How can a binder grip a surface where charged groups sit close to hydrocarbon? Covering a nonpolar side chain releases water favorably, but covering a charge costs energy unless a polar partner replaces that water. This is the problem posed by a SpoIIAA-like protein from Pontibacter, at a site built from helix, strand and loop. The binder is an antibody Fv. Nothing here is measured: all structures and outcomes come from computational prediction.

Target sequence (possibly one domain of the protein): MIIPNKFLKLDYNPTKDILLVDWPNMHSYTLPEVTYIINEVVETVRSYDIKRILTDTRQSKVTVPMEEYAGIINNLALQLASTRLQKFAKLKTPDPDRETISSNAAALVVGSIMYRSFESMEEAIEWLVES

Starting design: VH: EVQLVQSGPELKKPGASVKVSCKASGYTFTDYAINWVRQAPGQGLEWMGWILTKNGMQTYADDFKGRFVFSLDTSVSTAYLQISSLKAEDTAVYYCERDVLHDNWGQGTLVTVSS VL: DIQVTQSPSSLSASVGDRVTITCITSTDRTLWFNWYQQKPGKVPKLLISGASKLKPGVPSRFSGSGSGTDFTLTISSLQPEDVATYYCLQESLYILTFGQGTKVEIK

The predicted pose of the binder on its target:
């Protein structure tokens, strides 16, 4: 099912309870725009009581300074921890700094949300649906 | 061991109804959706739809909206397929299979509709 | 509507031949993808899970590859017991779609 959103492609699979987040290329976006888009993900998870996320960052680019981006990603993790989200899978970006930022953010919410990064969609799905 | 055991073959006349059962064991029934799949004689596999065992929400493929109804009895870990107003073209093997990775199938139930 | 085009619809090959079966999907949003073998009067048997993961007990001559829209099942050295019809299954969003099937025979 497609969940309507102005900025994101949000595909929900009810039989797996997975929200697919298709991350746009944000190389021209400002810090407030990136923050707004990230907050839309949190609102969707809360409104639909979603337990699992798969996000694809493989083609996304961000021009926001990495220190500010890290602050946004840390806040995303903390907001998601206030929902009933259980698992968060990410398809790796080629940018090692962004991968490190994601891992550091996941460490803030250990015990609330399980996080893993994957090379392939199929490995991510298999992990997400494991009991 | 995960098992899906379906009811036996059915021979019906046109216009009758049939109810195929799919009894699950070896796992928590309400954790996994059940898909239904049709295979007419000599033909390929057709997805009919699924039912969520946790709340009864269901979806049908376009060709199966109408006479085909999915249901559950969670007290006996069983999913059902009911077909009403049977037609000769409903002659097929009907499979149930457990969602998530689609790796557990029932043995199939042959429904034969003939005058 | 999501379409899965499986080819060829049938093939005939000799024992020891390399056999390739393809499924092409109308969407690049594949969540899950399986390959099944079906012999007459039998339930479909899962061979390949998640595009490339060989199920336990399946001979190593079977392999799967692909992602996105293009998926391939390969039998590296066809054996007499491999005579069957093969199906792919694609899952996207909440819809399952089977390929039309490929009947494999020995010459």
């Amino acid at each position: 099912m497609i969940i309507p959103n102005k900025f994101l492609k949000l595909d929900y699979n009810p039989t797996k309870d997975i929200l697919l987040v298709d991350w746009p290329n944000m190389h021209s976006y400002t810090l407030p725009e990136v923050t707004y888009i990230i907050n839309e993900v949190v609102e969707t998870v809360r409104s639909y009581d979603i337990k699992r996320i798969l996000t694809d960052t493989r083609q996304s680019k961000v021009t926001v300074p990495m220190e500010e981006y890290a602050g946004i990603i840390n806040n995303l993790a903390l907001q998601l921890a206030s929902t009933r989200l259980q698992k968060f899978a990410k398809l790796k970006t080629p940018d090692p700094d962004r991968e490190t930022i994601s891992s550091n953010a996941a460490a803030l919410v250990v015990g609330s949300i399980m996080y893993r990064s994957f090379e392939s969609m199929e490995e991510a799905i298999e992990w997400l649906v494991e009991s | 061991e995960v098992q899906l055991v379906q009811s036996g073959p059915e021979l019906k006349k046109p216009g009758a109804s049939v109810k195929v059962s799919c009894k699950a064991s070896g796992y928590t029934f309400t954790d996994y959706a059940i898909n239904w799949v049709r295979q007419a004689p000599g033909q390929g596999l057709e997805w009919m739809g699924w039912i969520l065992t946790k709340n009864g929400m269901q979806t049908y493929a376009d060709d199966f909206k109408g006479r085909f109804v999915f249901s559950l009895d969670t007290s006996v870990s069983t999913a059902y397929l009911q077909i009403s107003s049977l037609k000769a073209e409903d002659t097929a093997v009907y499979y149930c299979e457990r969602d998530v990775l689609h790796d557990n199938w029932g043995q199939g139930t042959l429904v034969t509709v003939s005058s | 509507d999501i379409q899965v085009t499986q080819s060829p619809s049938s093939l005939s090959a000799s024992v020891g031949d390399r056999v390739t079966i393809t499924c092409i999907t109308s969407t690049d949003r594949t969540l899950w993808f399986n390959w099944y073998q079906q012999k007459p009067g039998k339930v479909p048997k899962l061979l390949i899970s998640g595009a490339s993961k060989l199920k336990p007990g399946v001979p190593s001559r079977f392999s799967g590859s692909g992602s996105g829209t293009d998926f391939t099942l390969t039998i590296s050295s066809l054996q007499p017991e491999d005579v069957a019809t093969y199906y792919c299954l694609q899952e996207s969003l909440y819809i399952l779609t089977f390929g039309q099937g490929t009947k494999v025979e020995i010459k």

Residues are numbered sequentially along each chain, not by an antibody convention. Binder residues are marked heavy-chain or light-chain, and the CDRs are the antibody's recognition loops. Each trial is compared with the baseline, the best design up to that point, which is initially the starting design.

Trial 1. What is the effect of tyrosine in place of heavy-chain Lys54, in CDR-H2?

Result: The modelled interface deteriorates, and the baseline stands. The lysine only grazes the target's Asp17, and the tyrosine variant cannot be placed reliably. Losing a flexible positive side chain near an acid may matter even when direct contact is slight.

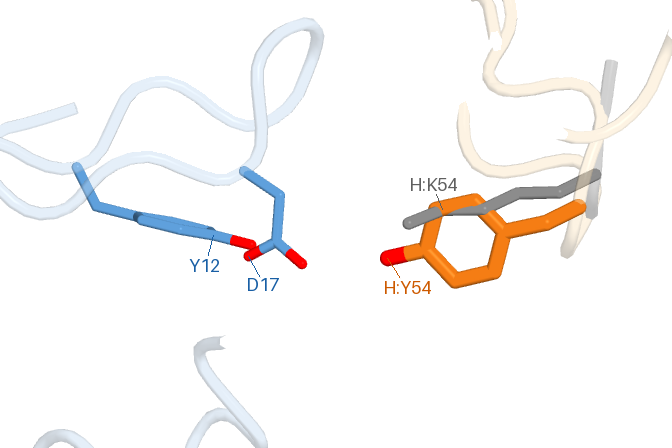
Tyrosine in place of heavy-chain Lys54 near the target's Tyr12 and Asp17, with the old side chain gray, the new one orange and target residues blue. The close-ups each come from a single predicted structure, whose polar contacts are dashed; the text counts only contacts that most of the models share.

Trial 2. What follows from glutamate in place of heavy-chain Met57, in CDR-H2?

Result: The change is predicted to be strongly beneficial and enters the baseline. Neither side chain keeps a consistent contact with the target, and elsewhere light-chain Arg29 loses its salt bridge to the target's Asp22. The contacts do not explain the gain. Glutamate may suit a water-exposed position better than methionine, but that is conjecture.

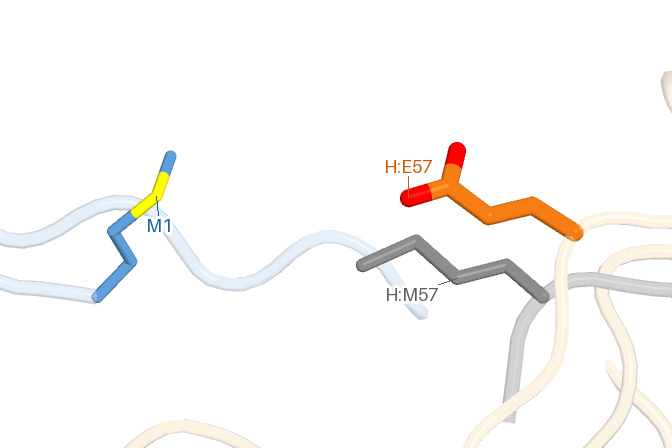
Glutamate in place of heavy-chain Met57, with the target's Met1.

Trial 3. How does the design fare with glycine in place of light-chain Trp32, in CDR-L1?

Result: The modelled interface deteriorates sharply, so tryptophan stays. Its broad ring lies against the target's helical residues Glu122, Ile125 and Glu126, where it can cover both the isoleucine and the carbon stems of the glutamates. Glycine yields no dependable model of the complex, probably because that whole packing surface disappears.

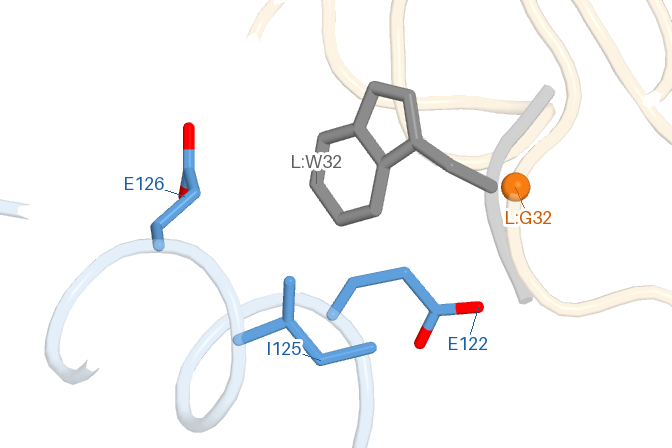
Glycine in place of light-chain Trp32, overlaid on the earlier pose, with the target's Glu122, Ile125 and Glu126.

Trial 4. What happens with phenylalanine in place of light-chain Leu31, in CDR-L1?

Result: This is predicted to improve binding, and it joins the baseline. Leucine rests against the target's Asn13, Lys16, Leu20 and Ile125. Phenylalanine keeps Lys16, Leu20 and Ile125 but trades polar Asn13 for nonpolar Ile18. The larger ring probably fills this hydrophobic patch between strand and helix more fully, outweighing the loss of light-chain Lys53's packing against the target's Glu126.

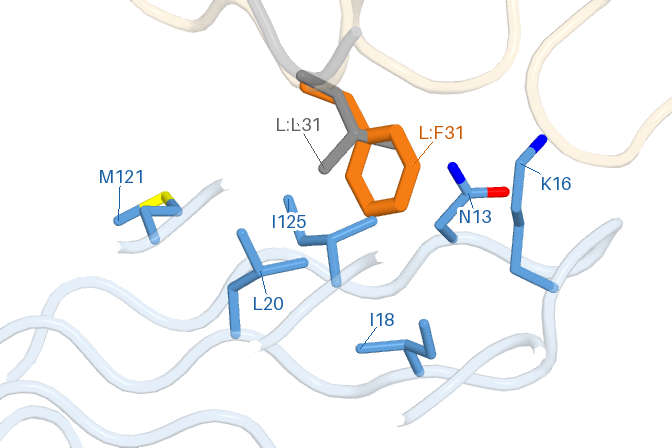
Phenylalanine in place of light-chain Leu31, among the target's Asn13, Lys16, Ile18, Leu20, Met121 and Ile125.

Trial 5. What does glutamine in place of light-chain Glu91, in CDR-L3, do?

Result: It is predicted to be severely deleterious and is dropped. Glutamate forms a hydrogen bond to the target's Asn13 and a salt bridge to its Lys16. With glutamine, the binder's position becomes uncertain. The two side chains are almost the same size and shape, so the negative charge facing Lys16 is the likely requirement.

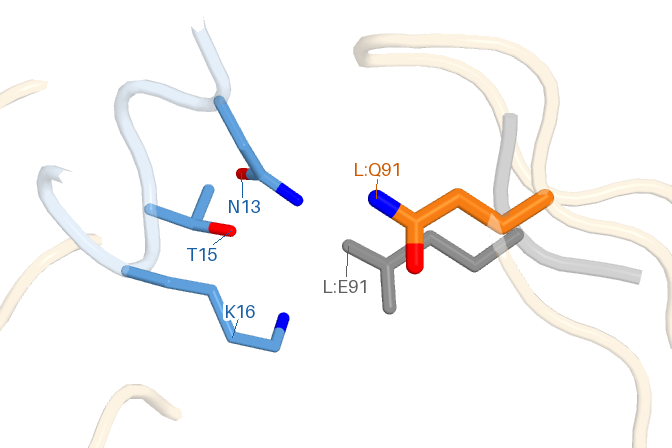
Glutamine in place of light-chain Glu91, overlaid on the earlier pose, with the target's Asn13, Thr15 and Lys16.

Trial 6. What comes of proline in place of heavy-chain Leu52, in CDR-H2?

Result: The modelled interface deteriorates greatly, and leucine is kept. Leucine sits against Thr15 in a target loop, whereas proline gives no trustworthy arrangement of the partners. Proline has less reach and constrains the backbone, and either property could spoil the fit.

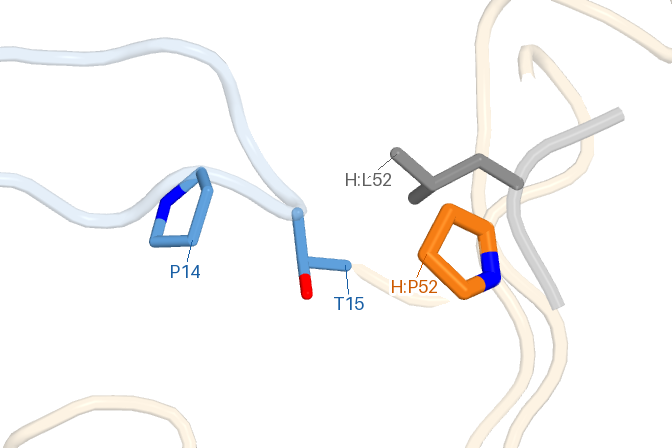
Proline in place of heavy-chain Leu52, beside the target's Pro14 and Thr15.

Trial 7. How does isoleucine in place of heavy-chain Val100, in CDR-H3, compare?

Result: The change is predicted to be neutral, so the baseline retains valine. Both residues make a backbone hydrogen bond to the target's Lys16 and lean on its Val129. Both are also nonpolar and branched next to the backbone, and the extra carbon apparently fits without finding anything new to touch.

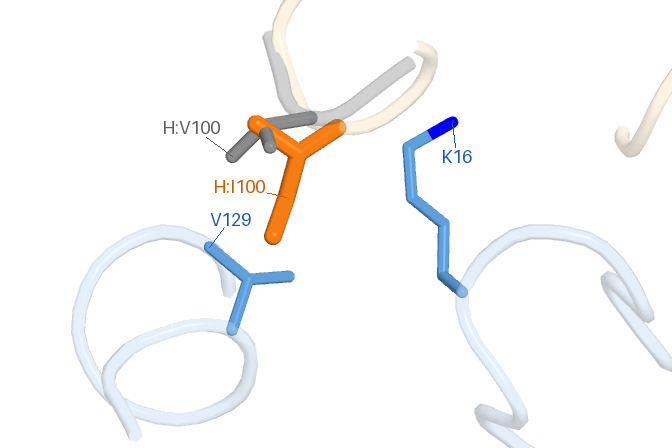
Isoleucine in place of heavy-chain Val100, with the target's Lys16 and Val129.

Trial 8. What is the effect of proline in place of light-chain Gly50, in CDR-L2?

Result: It is predicted to impair binding severely and is not kept. Glycine just brushes the target's Glu122, while proline presses on Glu126. Contacts appear elsewhere, including the salt bridge from light-chain Arg29 to the target's Asp22. However, heavy-chain Tyr32 loses its hydrogen bond to the target's Val129 backbone, heavy-chain Lys54 loses the salt bridge it makes to Asp17 in this baseline, and heavy-chain Leu101 leaves Glu126. Added bulk beside the helix may shift the whole binder.

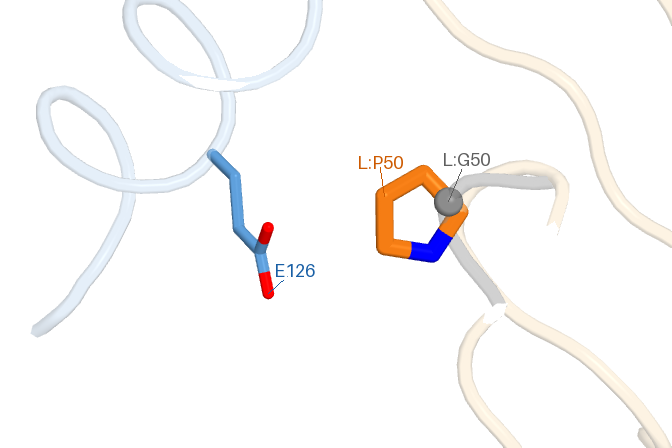
Proline in place of light-chain Gly50, with the old binder overlaid on the new pose, beside the target's Glu126.

Trial 9. What follows from serine in place of light-chain Thr30, in CDR-L1?

Result: The modelled interface deteriorates, and threonine remains. Neither residue touches the target consistently, so any effect is probably indirect, perhaps through the shape of the loop. Heavy-chain Tyr32 and Ala33 gain hydrogen bonds to the target's Arg52 and Thr15, respectively. Meanwhile heavy-chain Trp50 loses contact with the target's Pro14, and light-chain Glu91 loses its hydrogen bond to Asn13.

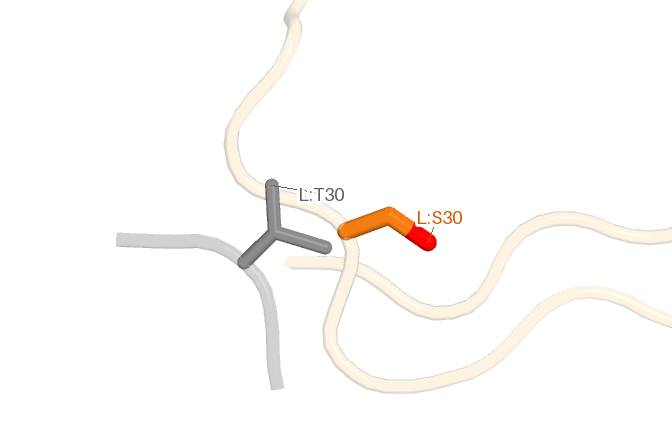
Serine in place of light-chain Thr30, with no target residue near enough to be drawn.

Trial 10. How does the design fare with tryptophan in place of heavy-chain Leu101, in CDR-H3?

Result: The change is predicted to be strongly deleterious, leaving the baseline as it is. Leucine lies against the target's Glu126 and Val129, and tryptophan extends this to Ile125. Heavy-chain Val100 gains packing against the target's Lys16, but heavy-chain Tyr32 loses its hydrogen bond to the Val129 backbone. The large ring may crowd the helix, touching more while fitting less well.

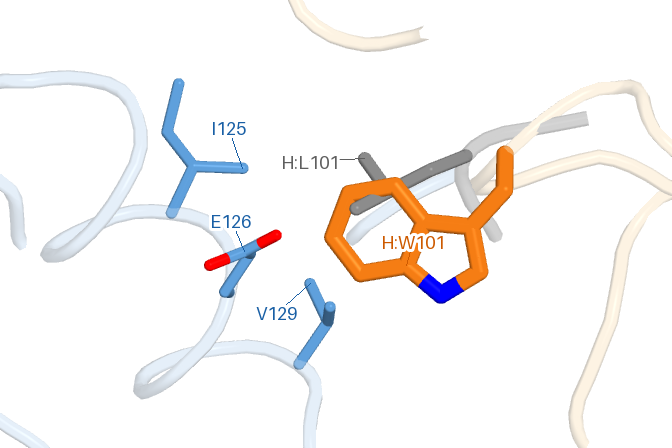
Tryptophan in place of heavy-chain Leu101, against the target's Ile125, Glu126 and Val129.

Trial 11. What happens with methionine in place of light-chain Tyr94, in CDR-L3?

Result: The modelled interface deteriorates markedly, so tyrosine stays. Tyrosine covers the target's Met1 and Pro14, and methionine additionally reaches Asn13 and Thr15. Yet heavy-chain Trp50 comes off Pro14, and light-chain Glu91 no longer hydrogen-bonds to Asn13. A flat ring suits a proline neighbor, whereas the flexible methionine may intrude on space that other binder residues need.

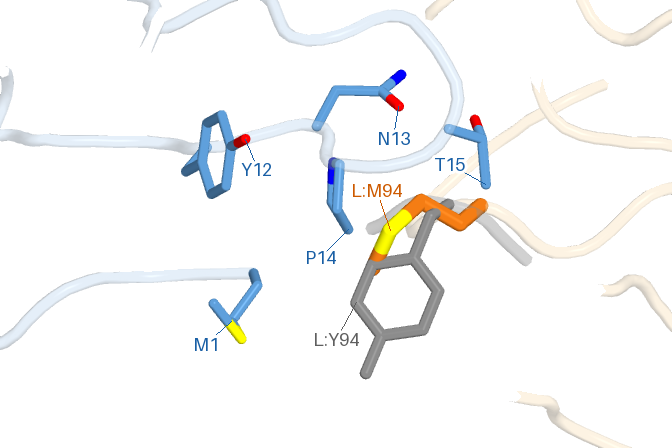
Methionine in place of light-chain Tyr94, with the target's Met1, Tyr12, Asn13, Pro14 and Thr15.

Trial 12. What does serine in place of light-chain Gly50, in CDR-L2, do?

Result: This is predicted to impair binding greatly, and glycine is retained. Serine only skims the target's Glu122 and Glu126. As with proline, light-chain Arg29 regains the target's Asp22, while heavy-chain Tyr32, Lys54 and Leu101 lose their links to Val129, Asp17 and Glu126, respectively. Such similar effects from unlike side chains suggest that the position needs glycine's small size or its backbone freedom.

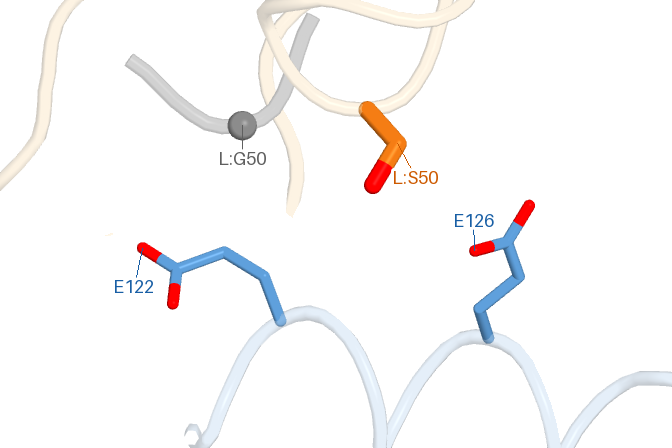
Serine in place of light-chain Gly50, near the target's Glu122 and Glu126.

Trial 13. What comes of asparagine in place of heavy-chain Leu52, in CDR-H2?

Result: A large deterioration of the modelled interface leaves leucine in the baseline. The prediction finds no secure placement for the variant. Asparagine is roughly leucine's size but polar, which suggests that the contact with the target's Thr15 calls for a nonpolar surface.

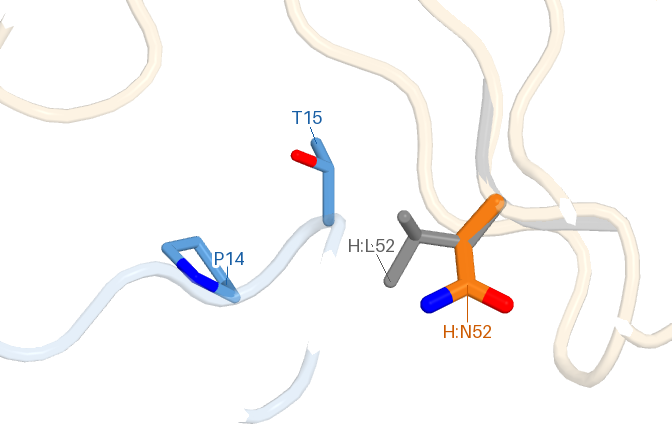
Asparagine in place of heavy-chain Leu52, overlaid on the earlier pose, with the target's Pro14 and Thr15.

Trial 14. How does tyrosine in place of heavy-chain Leu52, in CDR-H2, compare?

Result: It is predicted to be highly deleterious and is discarded. Once more, leucine's contact with the target's Thr15 gives way to an unreliable model. Taken together, proline, asparagine and tyrosine suggest that this position needs both the nonpolar character and the particular shape of leucine.

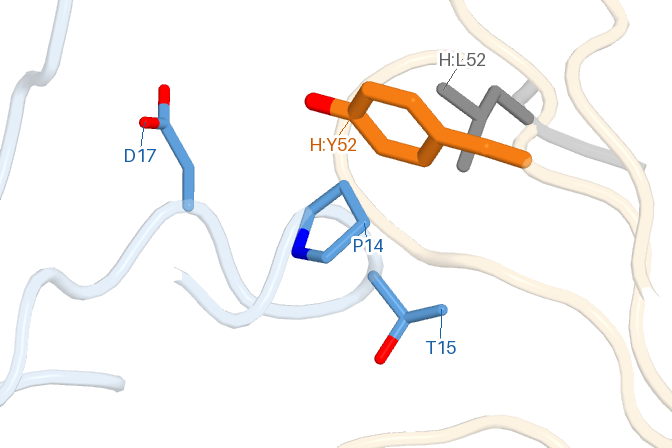
Tyrosine in place of heavy-chain Leu52, with the target's Pro14, Thr15 and Asp17.

Trial 15. What is the effect of proline in place of heavy-chain Leu101, in CDR-H3?

Result: The modelled interface deteriorates steeply, and the baseline holds. Leucine's contacts with the target's Glu126 and Val129 vanish without a stable replacement. Heavy-chain Val100 now packs against the target's Lys16 but loses its backbone hydrogen bond to it. Light-chain Phe31 moves from Lys16 to Asn13, and light-chain Trp32 leaves Glu122. Proline probably distorts the loop as well as falling short of the helix.

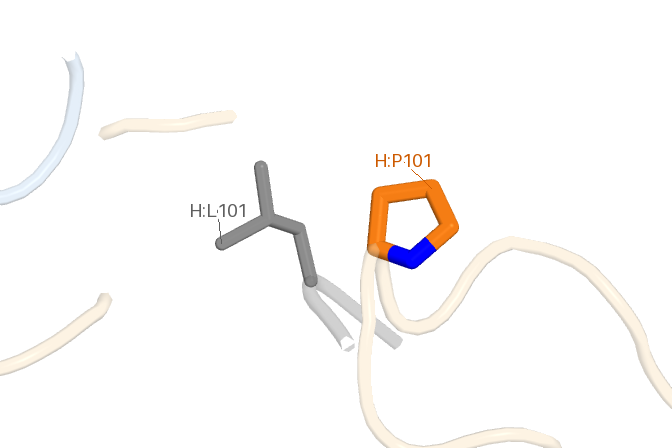
Proline in place of heavy-chain Leu101, with the old binder overlaid on the new pose and no target residue near enough to be drawn.

Trial 16. What follows from glycine in place of light-chain Phe31, in CDR-L1?

Result: Glycine is predicted to impair binding badly, so phenylalanine stays. The ring's contacts with the target's Lys16, Ile18, Leu20 and Ile125 shrink to a faint touch on Ile125. New contacts from heavy-chain Tyr32 to the target's Arg52 and Val129 do not compensate. The order of phenylalanine, then leucine, then glycine fits a patch that rewards nonpolar filling.

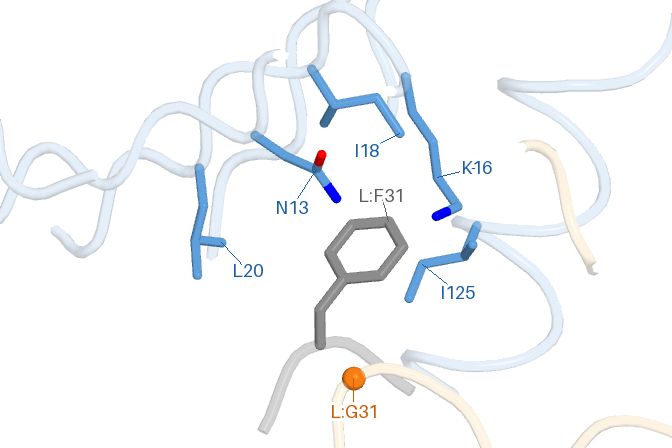
Glycine in place of light-chain Phe31, with the target's Asn13, Lys16, Ile18, Leu20 and Ile125.

Trial 17. What happens with leucine in place of heavy-chain Asp99, in CDR-H3?

Result: The change is predicted to be severely deleterious and is not adopted. Aspartate nestles against the target's Thr15, hydrogen-bonds to it and forms a salt bridge with Lys16. Leucine can form neither polar link, and the complex is no longer modelled with confidence, plausibly because a hydroxyl and a charge would face bare hydrocarbon.

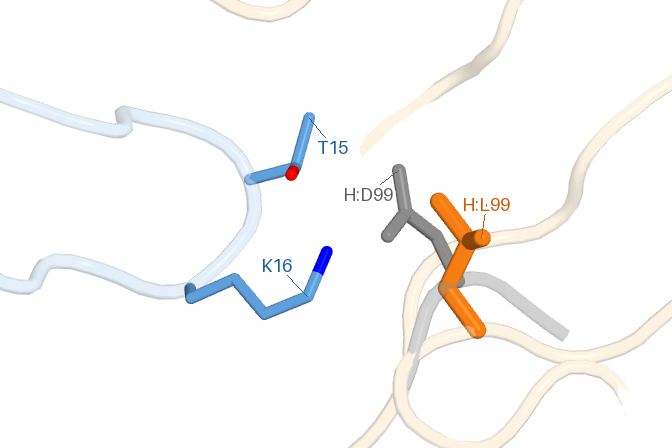
Leucine in place of heavy-chain Asp99, overlaid on the earlier pose, with the target's Thr15 and Lys16.

The best design overall carries glutamate in place of heavy-chain Met57 and phenylalanine in place of light-chain Leu31. Its modelled interface improves greatly on that of the starting design, although it is predicted with only moderate confidence.

Final design: VH: EVQLVQSGPELKKPGASVKVSCKASGYTFTDYAINWVRQAPGQGLEWMGWILTKNGEQTYADDFKGRFVFSLDTSVSTAYLQISSLKAEDTAVYYCERDVLHDNWGQGTLVTVSS VL: DIQVTQSPSSLSASVGDRVTITCITSTDRTFWFNWYQQKPGKVPKLLISGASKLKPGVPSRFSGSGSGTDFTLTISSLQPEDVATYYCLQESLYILTFGQGTKVEIK

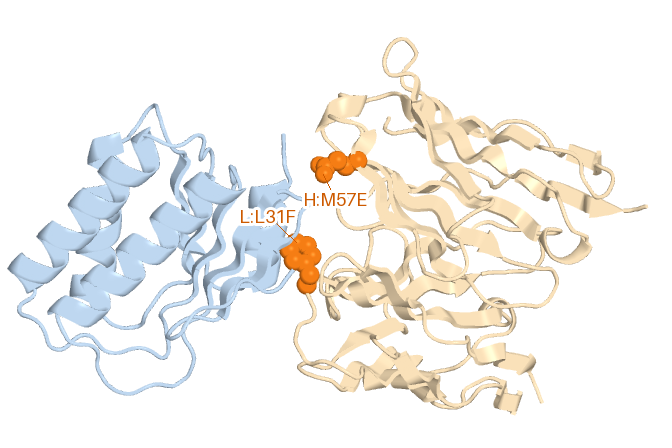
The whole final complex, with the target pale blue, the binder pale orange and the side chains that differ from the start as orange spheres.

For this target, the predictions favor acids around Lys16. Heavy-chain Asp99 and light-chain Glu91 both pair with its charge, while hydrogen-bonding to the target's Thr15 and Asn13, respectively. At the rim, they prefer lysine to tyrosine at heavy-chain position 54, near the target's Asp17, and, for reasons the contacts leave open, glutamate at heavy-chain position 57 and threonine at light-chain position 30.

Around these polar links, the predictions favor closely fitted packing. Light-chain Phe31 covers the target's Ile18, Leu20 and Ile125, light-chain Trp32 lies along the helix, and light-chain Tyr94 meets Met1 and Pro14. Medium aliphatic side chains suit heavy-chain positions 52 and 101, with leucine against the target's Thr15 and Val129, respectively, and either valine or isoleucine serves at heavy-chain position 100.

The predictions argue against neutralizing either acid at the target's Lys16, stripping away those aromatic rings, exchanging the fitted leucines for proline or a bulky ring, and adding a side chain at light-chain Gly50. They favor preserving the fit of the whole interface over gaining a new contact that displaces established ones.